Scientist: An arginine stands among glutamates on one helix of our target, a DUF904 domain-containing protein from Bradyrhizobium.

The target sequence is: MYKDAIIDELRQIELDVVEGEKRLAELEALLINLKRLNEDTAKVHAELEVMRKNQLDREQNRQRLLSLLHP

The starting antibody Fv is: VH: QVELVQSGAEVKKPGESLKISCKGSGKLFAFSDVGWVRQAPGKGLEWMGIIHPGQSDTRYSPSFQGQVTISADKSISTAYLQWSSLKASDTAMYYCARAQYTARGYAIDYWGQGTLVTVSS VL: DIALTQPASVSGSPGQSITISCTGTSSDVRFLNYISWYQQHPGKAPKLMIYEVSKRPSGVSNRFSGSKSGNTASLTISGLQAEDEADYYCSSGSSFHRYIVFGGGTKLTVL

The predicted pose of the binder on its target:
Amino acid sequence: MYKDAIIDELRQIELDVVEGEKRLAELEALLINLKRLNEDTAKVHAELEVMRKNQLDREQNRQRLLSLLHP
Amino acid sequence: QVELVQSGAEVKKPGESLKISCKGSGKLFAFSDVGWVRQAPGKGLEWMGIIHPGQSDTRYSPSFQGQVTISADKSISTAYLQWSSLKASDTAMYYCARAQYTARGYAIDYWGQGTLVTVSS
Amino acid sequence: DIALTQPASVSGSPGQSITISCTGTSSDVRFLNYISWYQQHPGKAPKLMIYEVSKRPSGVSNRFSGSKSGNTASLTISGLQAEDEADYYCSSGSSFHRYIVFGGGTKLTVL
Repeated sequence: MYKDAIIDELRQIELDVVEGEKRLAELEALLINLKRLNEDTAKVHAELEVMRKNQLDREQNRQRLLSLLHP
Repeated sequence: QVELVQSGAEVKKPGESLKISCKGSGKLFAFSDVGWVRQAPGKGLEWMGIIHPGQSDTRYSPSFQGQVTISADKSISTAYLQWSSLKASDTAMYYCARAQYTARGYAIDYWGQGTLVTVSS
Repeated sequence: DIALTQPASVSGSPGQSITISCTGTSSDVRFLNYISWYQQHPGKAPKLMIYEVSKRPSGVSNRFSGSKSGNTASLTISGLQAEDEADYYCSSGSSFHRYIVFGGGTKLTVL
């Protein structure tokens, strides 16, 4: 495994982590707004659950890549 | 669940304008990436571009930049694909698609039924 | 940019296993994106069969499996059936750039 390949993959995953944080914030704001309006939240909760699992996976992969660079 | 329902088939002449639609379900639409895929008769799938309606963020494939306009109206959960002047070569099936931002990539998990556009004199 | 190459056609007999390949160049952003596979019957919209190289969406038969080795992803269909006759496309995409590339497609014929 080449260090250059690890650095390239880490750069991509860091961009994905930031984008994922942005998307989560957007949908969490929608959830808050739906609750305030007493509207159905089930579909938004389901989507958030998927998004949070994906974000956790991205963050774990970032940590794995960092550990390969700094043993 | 996401459901994408497209406008009906179109028969047009070269030089005419056209706007086709893709209606998504519910308030999640504004937070979904909605793309357009072209398939010319007997040919493969071609990515045209995508919009994130909540951010009004539109990105085009280089082959389609300046050739079409992708837009959305989040108040009615609808994305659009538009030509100002159709060409015979625009004859194709056009699919709208929800692109899911997965943990490790990007995948289309929902497709509209397609809109056939025929451009002939 | 990513270029994805598929064979134009493959064929198999009922009950056999077949594999469809999808090859990128060595300079492709292999570490940035995961491969997806779509099935398209004539006159119908494509259907997602595999994402993130090997994951099946709910409702997709376990006869469909995906794998990757180096710059080549593979879709394997076991227990080939007549209804598997369709066009198959691989894709890869960057979520950050909101960009998807399709392979050229493979026509599967069941003989």

Colleague: That is R23. Target residues have no prefix, the binder's heavy and light chains take H: and L:, and numbering is sequential along each chain. Every structure and binding outcome here is computed, with no measurement behind it. Each round is compared with the reference, the best design so far.

Scientist: Would H:D33S strengthen how the binder grips the target?

Colleague: No, it weakens the predicted grip. H:D33, in CDR-H1, forms a salt bridge with R23, and with serine the complex cannot be placed reliably. A short, neutral side chain is probably a poor partner for that arginine.

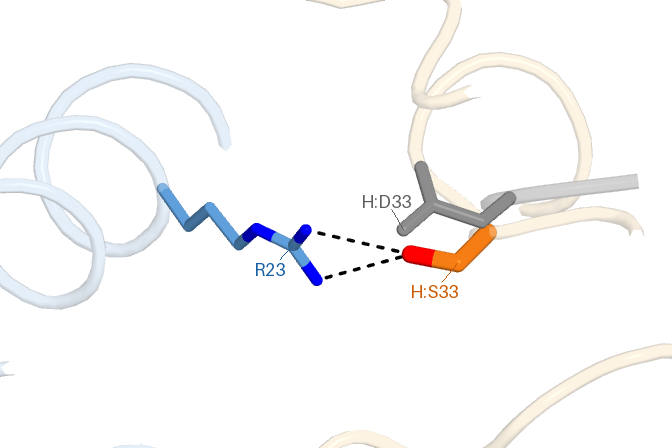
H:D33S beside target R23, with the old side chain gray, the new one orange and the target blue. These views use one predicted model apiece and draw its polar contacts as dashes; only those that persist from model to model count as bonds in the text.

Scientist: Would the binder bind better or worse after L:F96Y?

Colleague: Neither, it is expected to be similar. Either ring rests against L15 from CDR-L3. Tyrosine also reaches Q12, while L:R98 loses its salt bridge to E19, so the changes may offset each other.

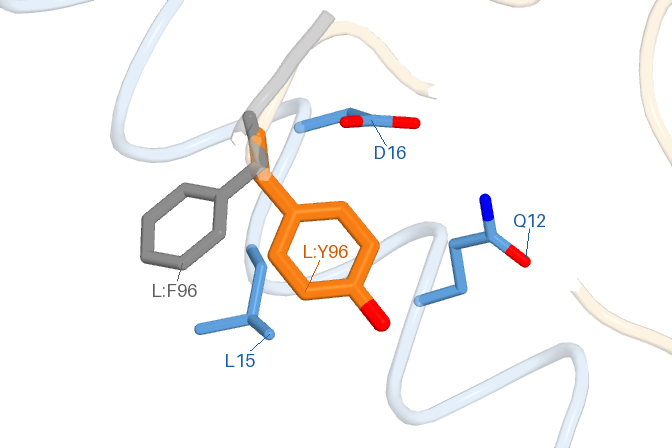
L:F96Y with target Q12, L15 and D16.

Scientist: What's the binding verdict on L:F31I?

Colleague: Indifferent: no real change is predicted. Neither side chain makes lasting contact from this CDR-L1 position, which is probably why the swap matters little.

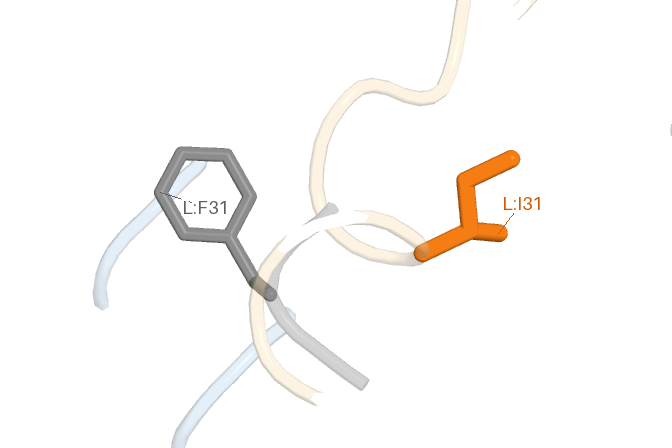
L:F31I, with the old binder laid onto the new pose and no target residue close enough to draw.

Scientist: After L:S95N, how well does this binder bind?

Colleague: Probably about as well as before, by the prediction. The CDR-L3 serine hydrogen-bonds to D16. Asparagine, also polar, keeps that bond and adds some packing there, to no evident benefit.

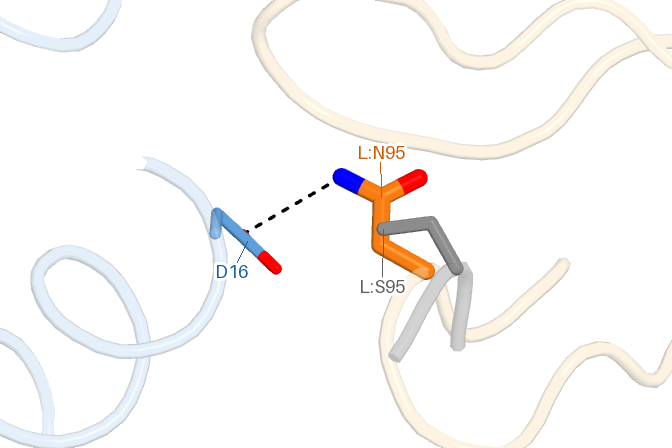
L:S95N with target D16.

Scientist: Does H:F31R compromise recognition of the target?

Colleague: Yes, predicted recognition suffers badly. H:F31, in CDR-H1, lies against E26, L27 and L30, whereas the arginine variant has no dependable pose. Despite the nearby glutamate, the leucines probably make this a poor place to bury a charge.

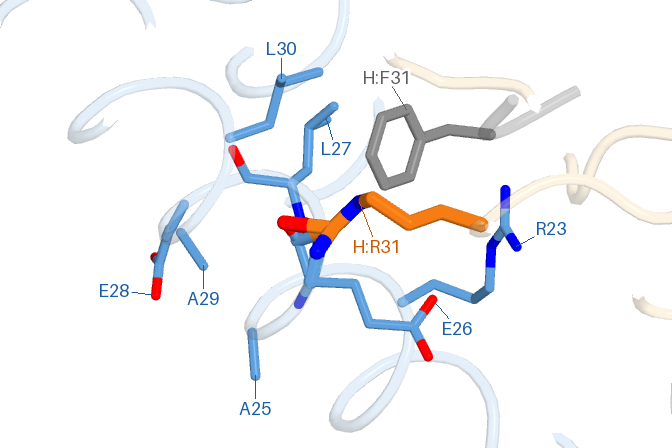
H:F31R with target residues including R23, E26, L27 and L30.

Scientist: Describe the change in predicted affinity from H:F31Y together with H:A103L.

Colleague: Predicted affinity holds steady. Tyrosine covers the same patch as phenylalanine. In CDR-H3, leucine keeps alanine's contact with N54, loses D57 and gains a backbone hydrogen bond to R58. Elsewhere, H:H52 settles against E26 and H:Q100 bonds to E47. The two edits' separate effects are unresolved.

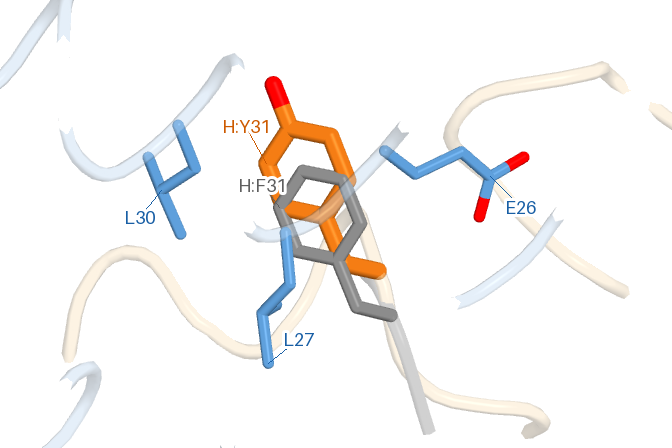
H:F31Y with target E26, L27 and L30.

Scientist: Would H:F31Y with H:Q55Y strengthen the grip?

Colleague: No, modelled binding stays roughly where it was. H:Y31 again preserves the ring's contacts. In CDR-H2, H:Q55 hydrogen-bonds to K22 and E26; tyrosine keeps the E26 bond but only leans against K22. Both pairings suggest that H:31 accepts either ring. The starting design is still the reference.

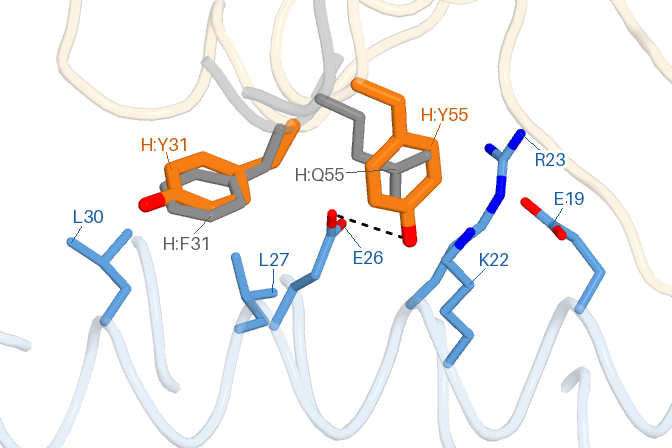
H:F31Y and H:Q55Y with target residues including K22, E26, L27 and L30.

Scientist: Would it bind better or worse after H:Y101R?

Colleague: Far better, in the prediction, and this becomes the reference. The CDR-H3 tyrosine hydrogen-bonds to D16 and sits among D16, E19, R23 and R58. Arginine keeps the bond to the D16 backbone and the packing on E19 and R23, adding a salt bridge to D16 and a bond from its own backbone to N54.

Around it, H:H52 trades its E26 bond for contact with R23, L:F96 reaches Q12, and H:A103 leaves N54. The gain comes despite like charges meeting: H:R101 near R23 and R58, and L:E52 near D57. A flexible polar chain may fit here better than a rigid ring, so charge need not be the cause.

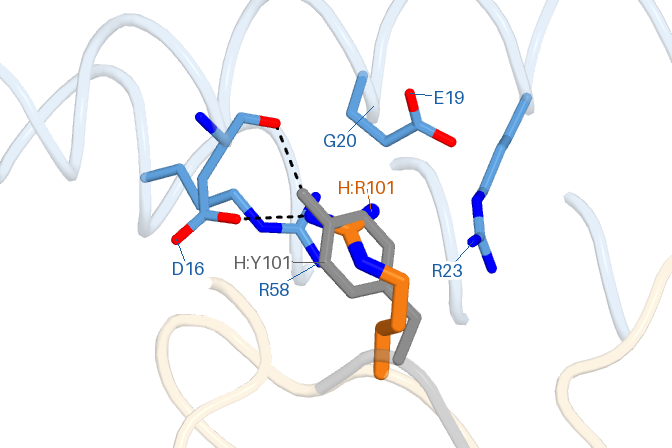
H:Y101R with target D16, E19, G20, R23 and R58.

Scientist: What's the verdict on H:T102G?

Colleague: Indifferent: computed binding hardly moves. This CDR-H3 residue bonds to R58 through its backbone, which glycine can do too. H:H52 regains its E26 bond and L:E52 is no longer close to D57, but the reference keeps threonine.

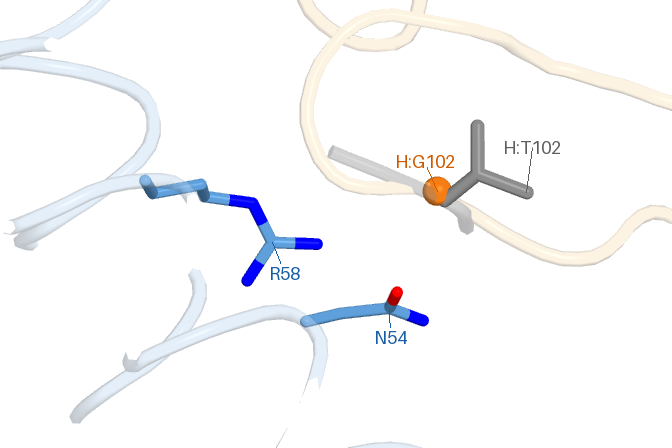
H:T102G with target N54 and R58.

Scientist: How well does it bind after L:S95W?

Colleague: Probably far less well, going by the prediction. Serine only grazes D16 in this reference, and with tryptophan no trustworthy arrangement emerges. Since asparagine is tolerated in the starting design, the bulky indole likely lacks room.

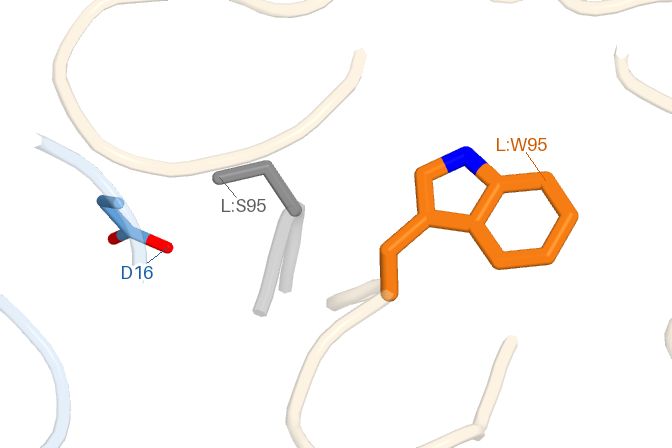
L:S95W with target D16.

Scientist: Does H:K27Y compromise recognition?

Colleague: Yes, modelled recognition is severely compromised. The CDR-H1 lysine lies along L30, while tyrosine merely brushes K43. H:L28 also loses L27, and H:R98 its salt bridge to E47. Those losses seem to outweigh new E26 contacts from H:H52 and H:Q55, as though the ring unsettles this end of the interface.

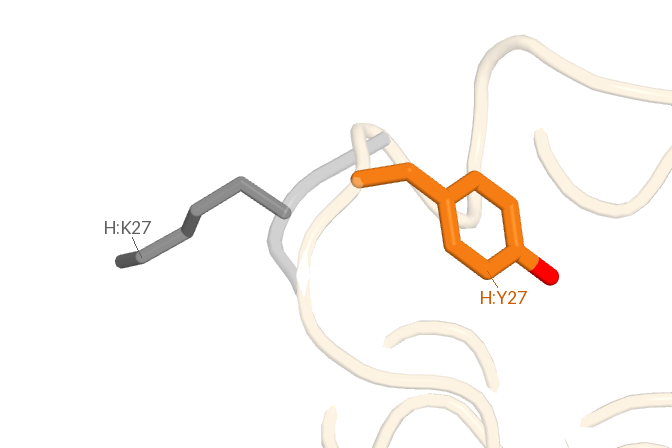
H:K27Y, with the old binder laid onto the new pose and no target residue near enough to show.

Scientist: How does predicted affinity change with H:R101Q?

Colleague: Predicted affinity holds steady, and arginine stays. Glutamine gives up the D16 salt bridge but keeps the bond to that residue's backbone and the packing on E19 and R23, without placing a charge beside R23 and R58. Among other shifts, H:R104 gains a salt bridge to D57 and L:R30 loses one to E9. I infer that a slender hydrogen-bond donor matters more here than positive charge.

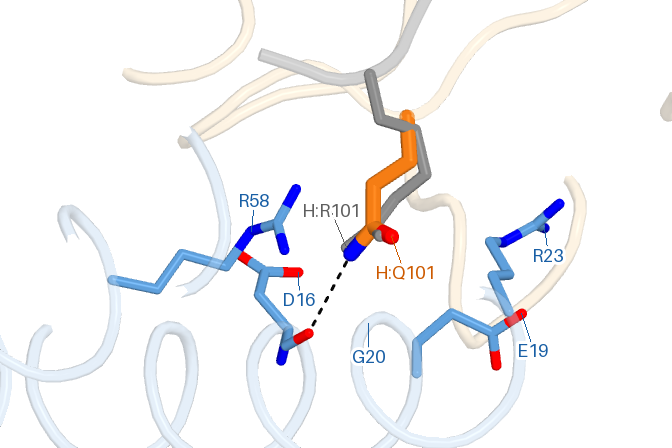
H:R101Q with target D16, E19, G20, R23 and R58.

Scientist: Would H:A103L alone strengthen the grip?

Colleague: No, it weakens the computed grip. Leucine retains alanine's backbone bond to R58 and adds packing against I13, D57, R58 and N61. Elsewhere, H:Q55 bonds to K22 and L:F96 loses Q12. These contacts don't readily explain the decline. The earlier neutral result involves both H:F31Y and a different reference, so context may matter.

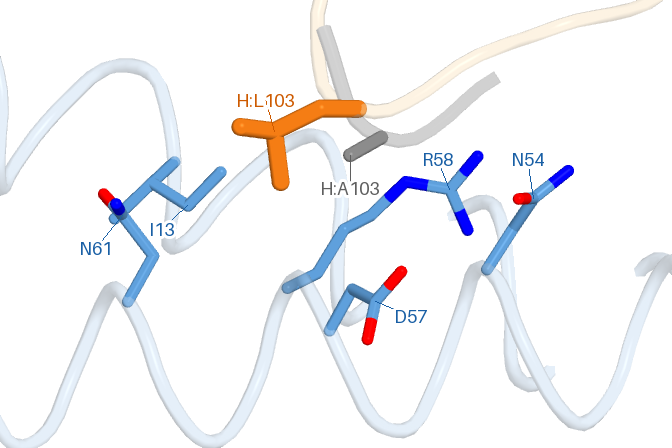
H:A103L with target I13, N54, D57, R58 and N61.

Scientist: Would binding be better or worse after H:L28K plus L:R30A?

Colleague: Much worse, according to the prediction. In the reference, H:L28 of CDR-H1 nestles among L27, K43, V44 and E47, and L:R30 of CDR-L1 forms a salt bridge with E9. The variant's placement is uncertain. Putting charge into a partly greasy groove could hurt, as could removing an ion pair, and this round cannot separate them.

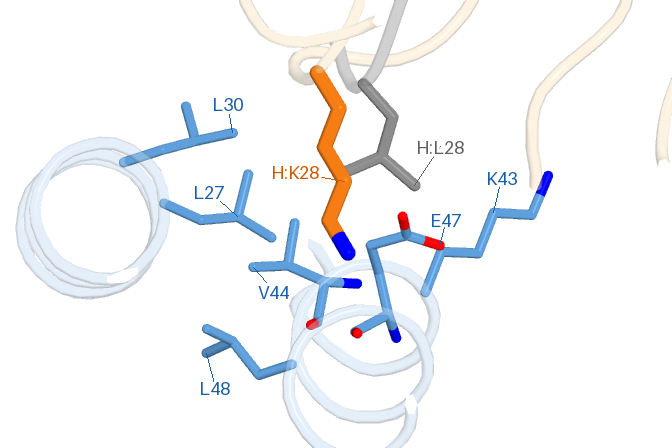
H:L28K, with the variant laid onto the earlier design's pose, among target L27, L30, K43, V44, E47 and L48.

Scientist: What's the binding verdict on H:H52R?

Colleague: Unfavorable: much weaker binding is predicted. This CDR-H2 histidine rests against R23, and the variant finds no convincing binding mode. A long, positive side chain there plausibly repels R23.

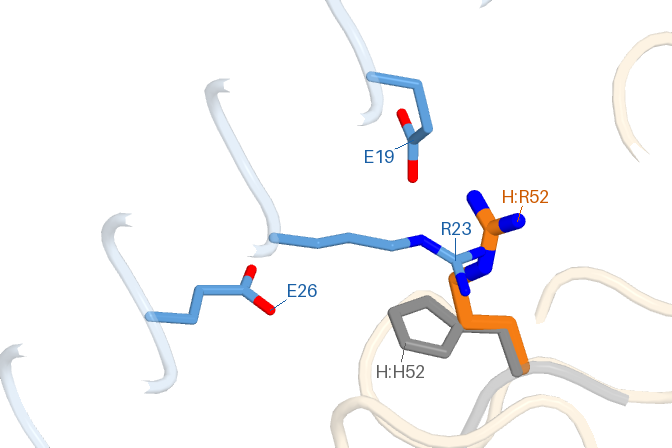
H:H52R, with the variant laid onto the earlier design's pose, beside target E19, R23 and E26.

Scientist: After H:G54K, how well does it bind?

Colleague: Probably better than before, as modelled, so the edit joins H:Y101R in the reference. Glycine makes no stable contact from this CDR-H2 position. Lysine reaches across to lie against E26, and neighboring H:Q55 gains a hydrogen bond to E19. No salt bridge appears with E26, so the added contact is a likelier explanation than charge pairing.

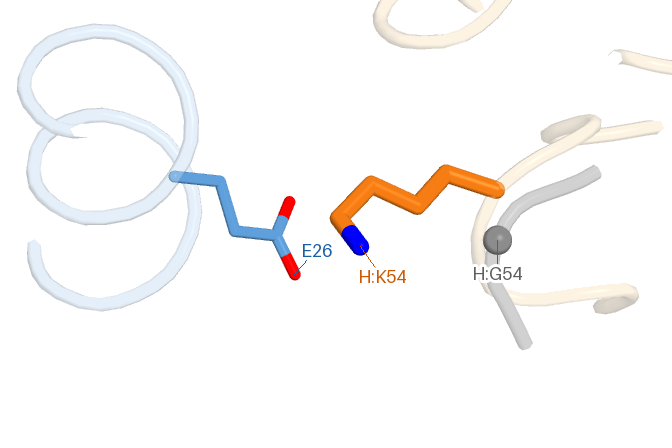
H:G54K with target E26.

Scientist: Does H:H52Y with H:K54H compromise recognition?

Colleague: No, predicted recognition improves, and both edits are carried forward. H:H52 only skims R23 and E26 in the reference, whereas tyrosine presses against both and hydrogen-bonds to E26. Histidine at H:54 maintains lysine's E26 contact. L:K55 gains a salt bridge to D57, while H:L28 loses V44 and H:Q55 its E19 bond. A neutral ring with a hydroxyl plausibly suits this mixed-charge surface, but neither edit can be credited alone.

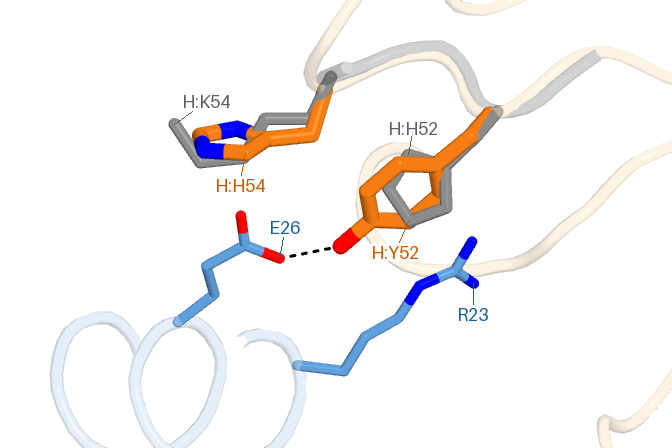
H:H52Y and H:K54H with target R23 and E26.

Scientist: Which design comes out best overall?

Colleague: That one, which differs from the start by H:H52Y, H:G54H and H:Y101R. It is predicted to bind far better than the start, with a confidently modelled interface.

Its sequence is: VH: QVELVQSGAEVKKPGESLKISCKGSGKLFAFSDVGWVRQAPGKGLEWMGIIYPHQSDTRYSPSFQGQVTISADKSISTAYLQWSSLKASDTAMYYCARAQRTARGYAIDYWGQGTLVTVSS VL: DIALTQPASVSGSPGQSITISCTGTSSDVRFLNYISWYQQHPGKAPKLMIYEVSKRPSGVSNRFSGSKSGNTASLTISGLQAEDEADYYCSSGSSFHRYIVFGGGTKLTVL

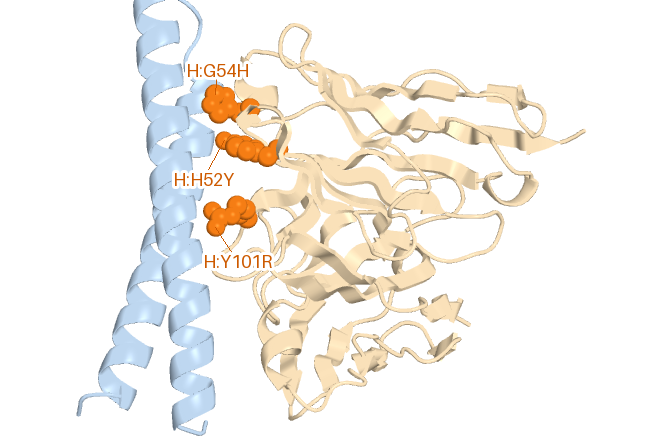
The whole final complex, with the target pale blue, the binder pale orange and side chains that differ from the start as orange spheres.

Scientist: So what does this target want from a binder?

Colleague: The predictions favor surrounding R23 with an acid at H:33, a neutral ring at H:52, and a flexible polar residue, arginine or glutamine, at H:101 to reach the D16 backbone. A side chain at H:54 that meets E26 appears helpful. Around L27 and L30, they favor an aromatic at H:31 and keeping lysine at H:27. Leucine at H:28 and arginine at L:30 also look worth keeping, though their evidence is shared.

They disfavor arginine at H:31 or H:52, serine at H:33 and tyrosine at H:27. L:95 is best left small and polar, and H:103 as alanine, since more contact there does not bring better predicted binding.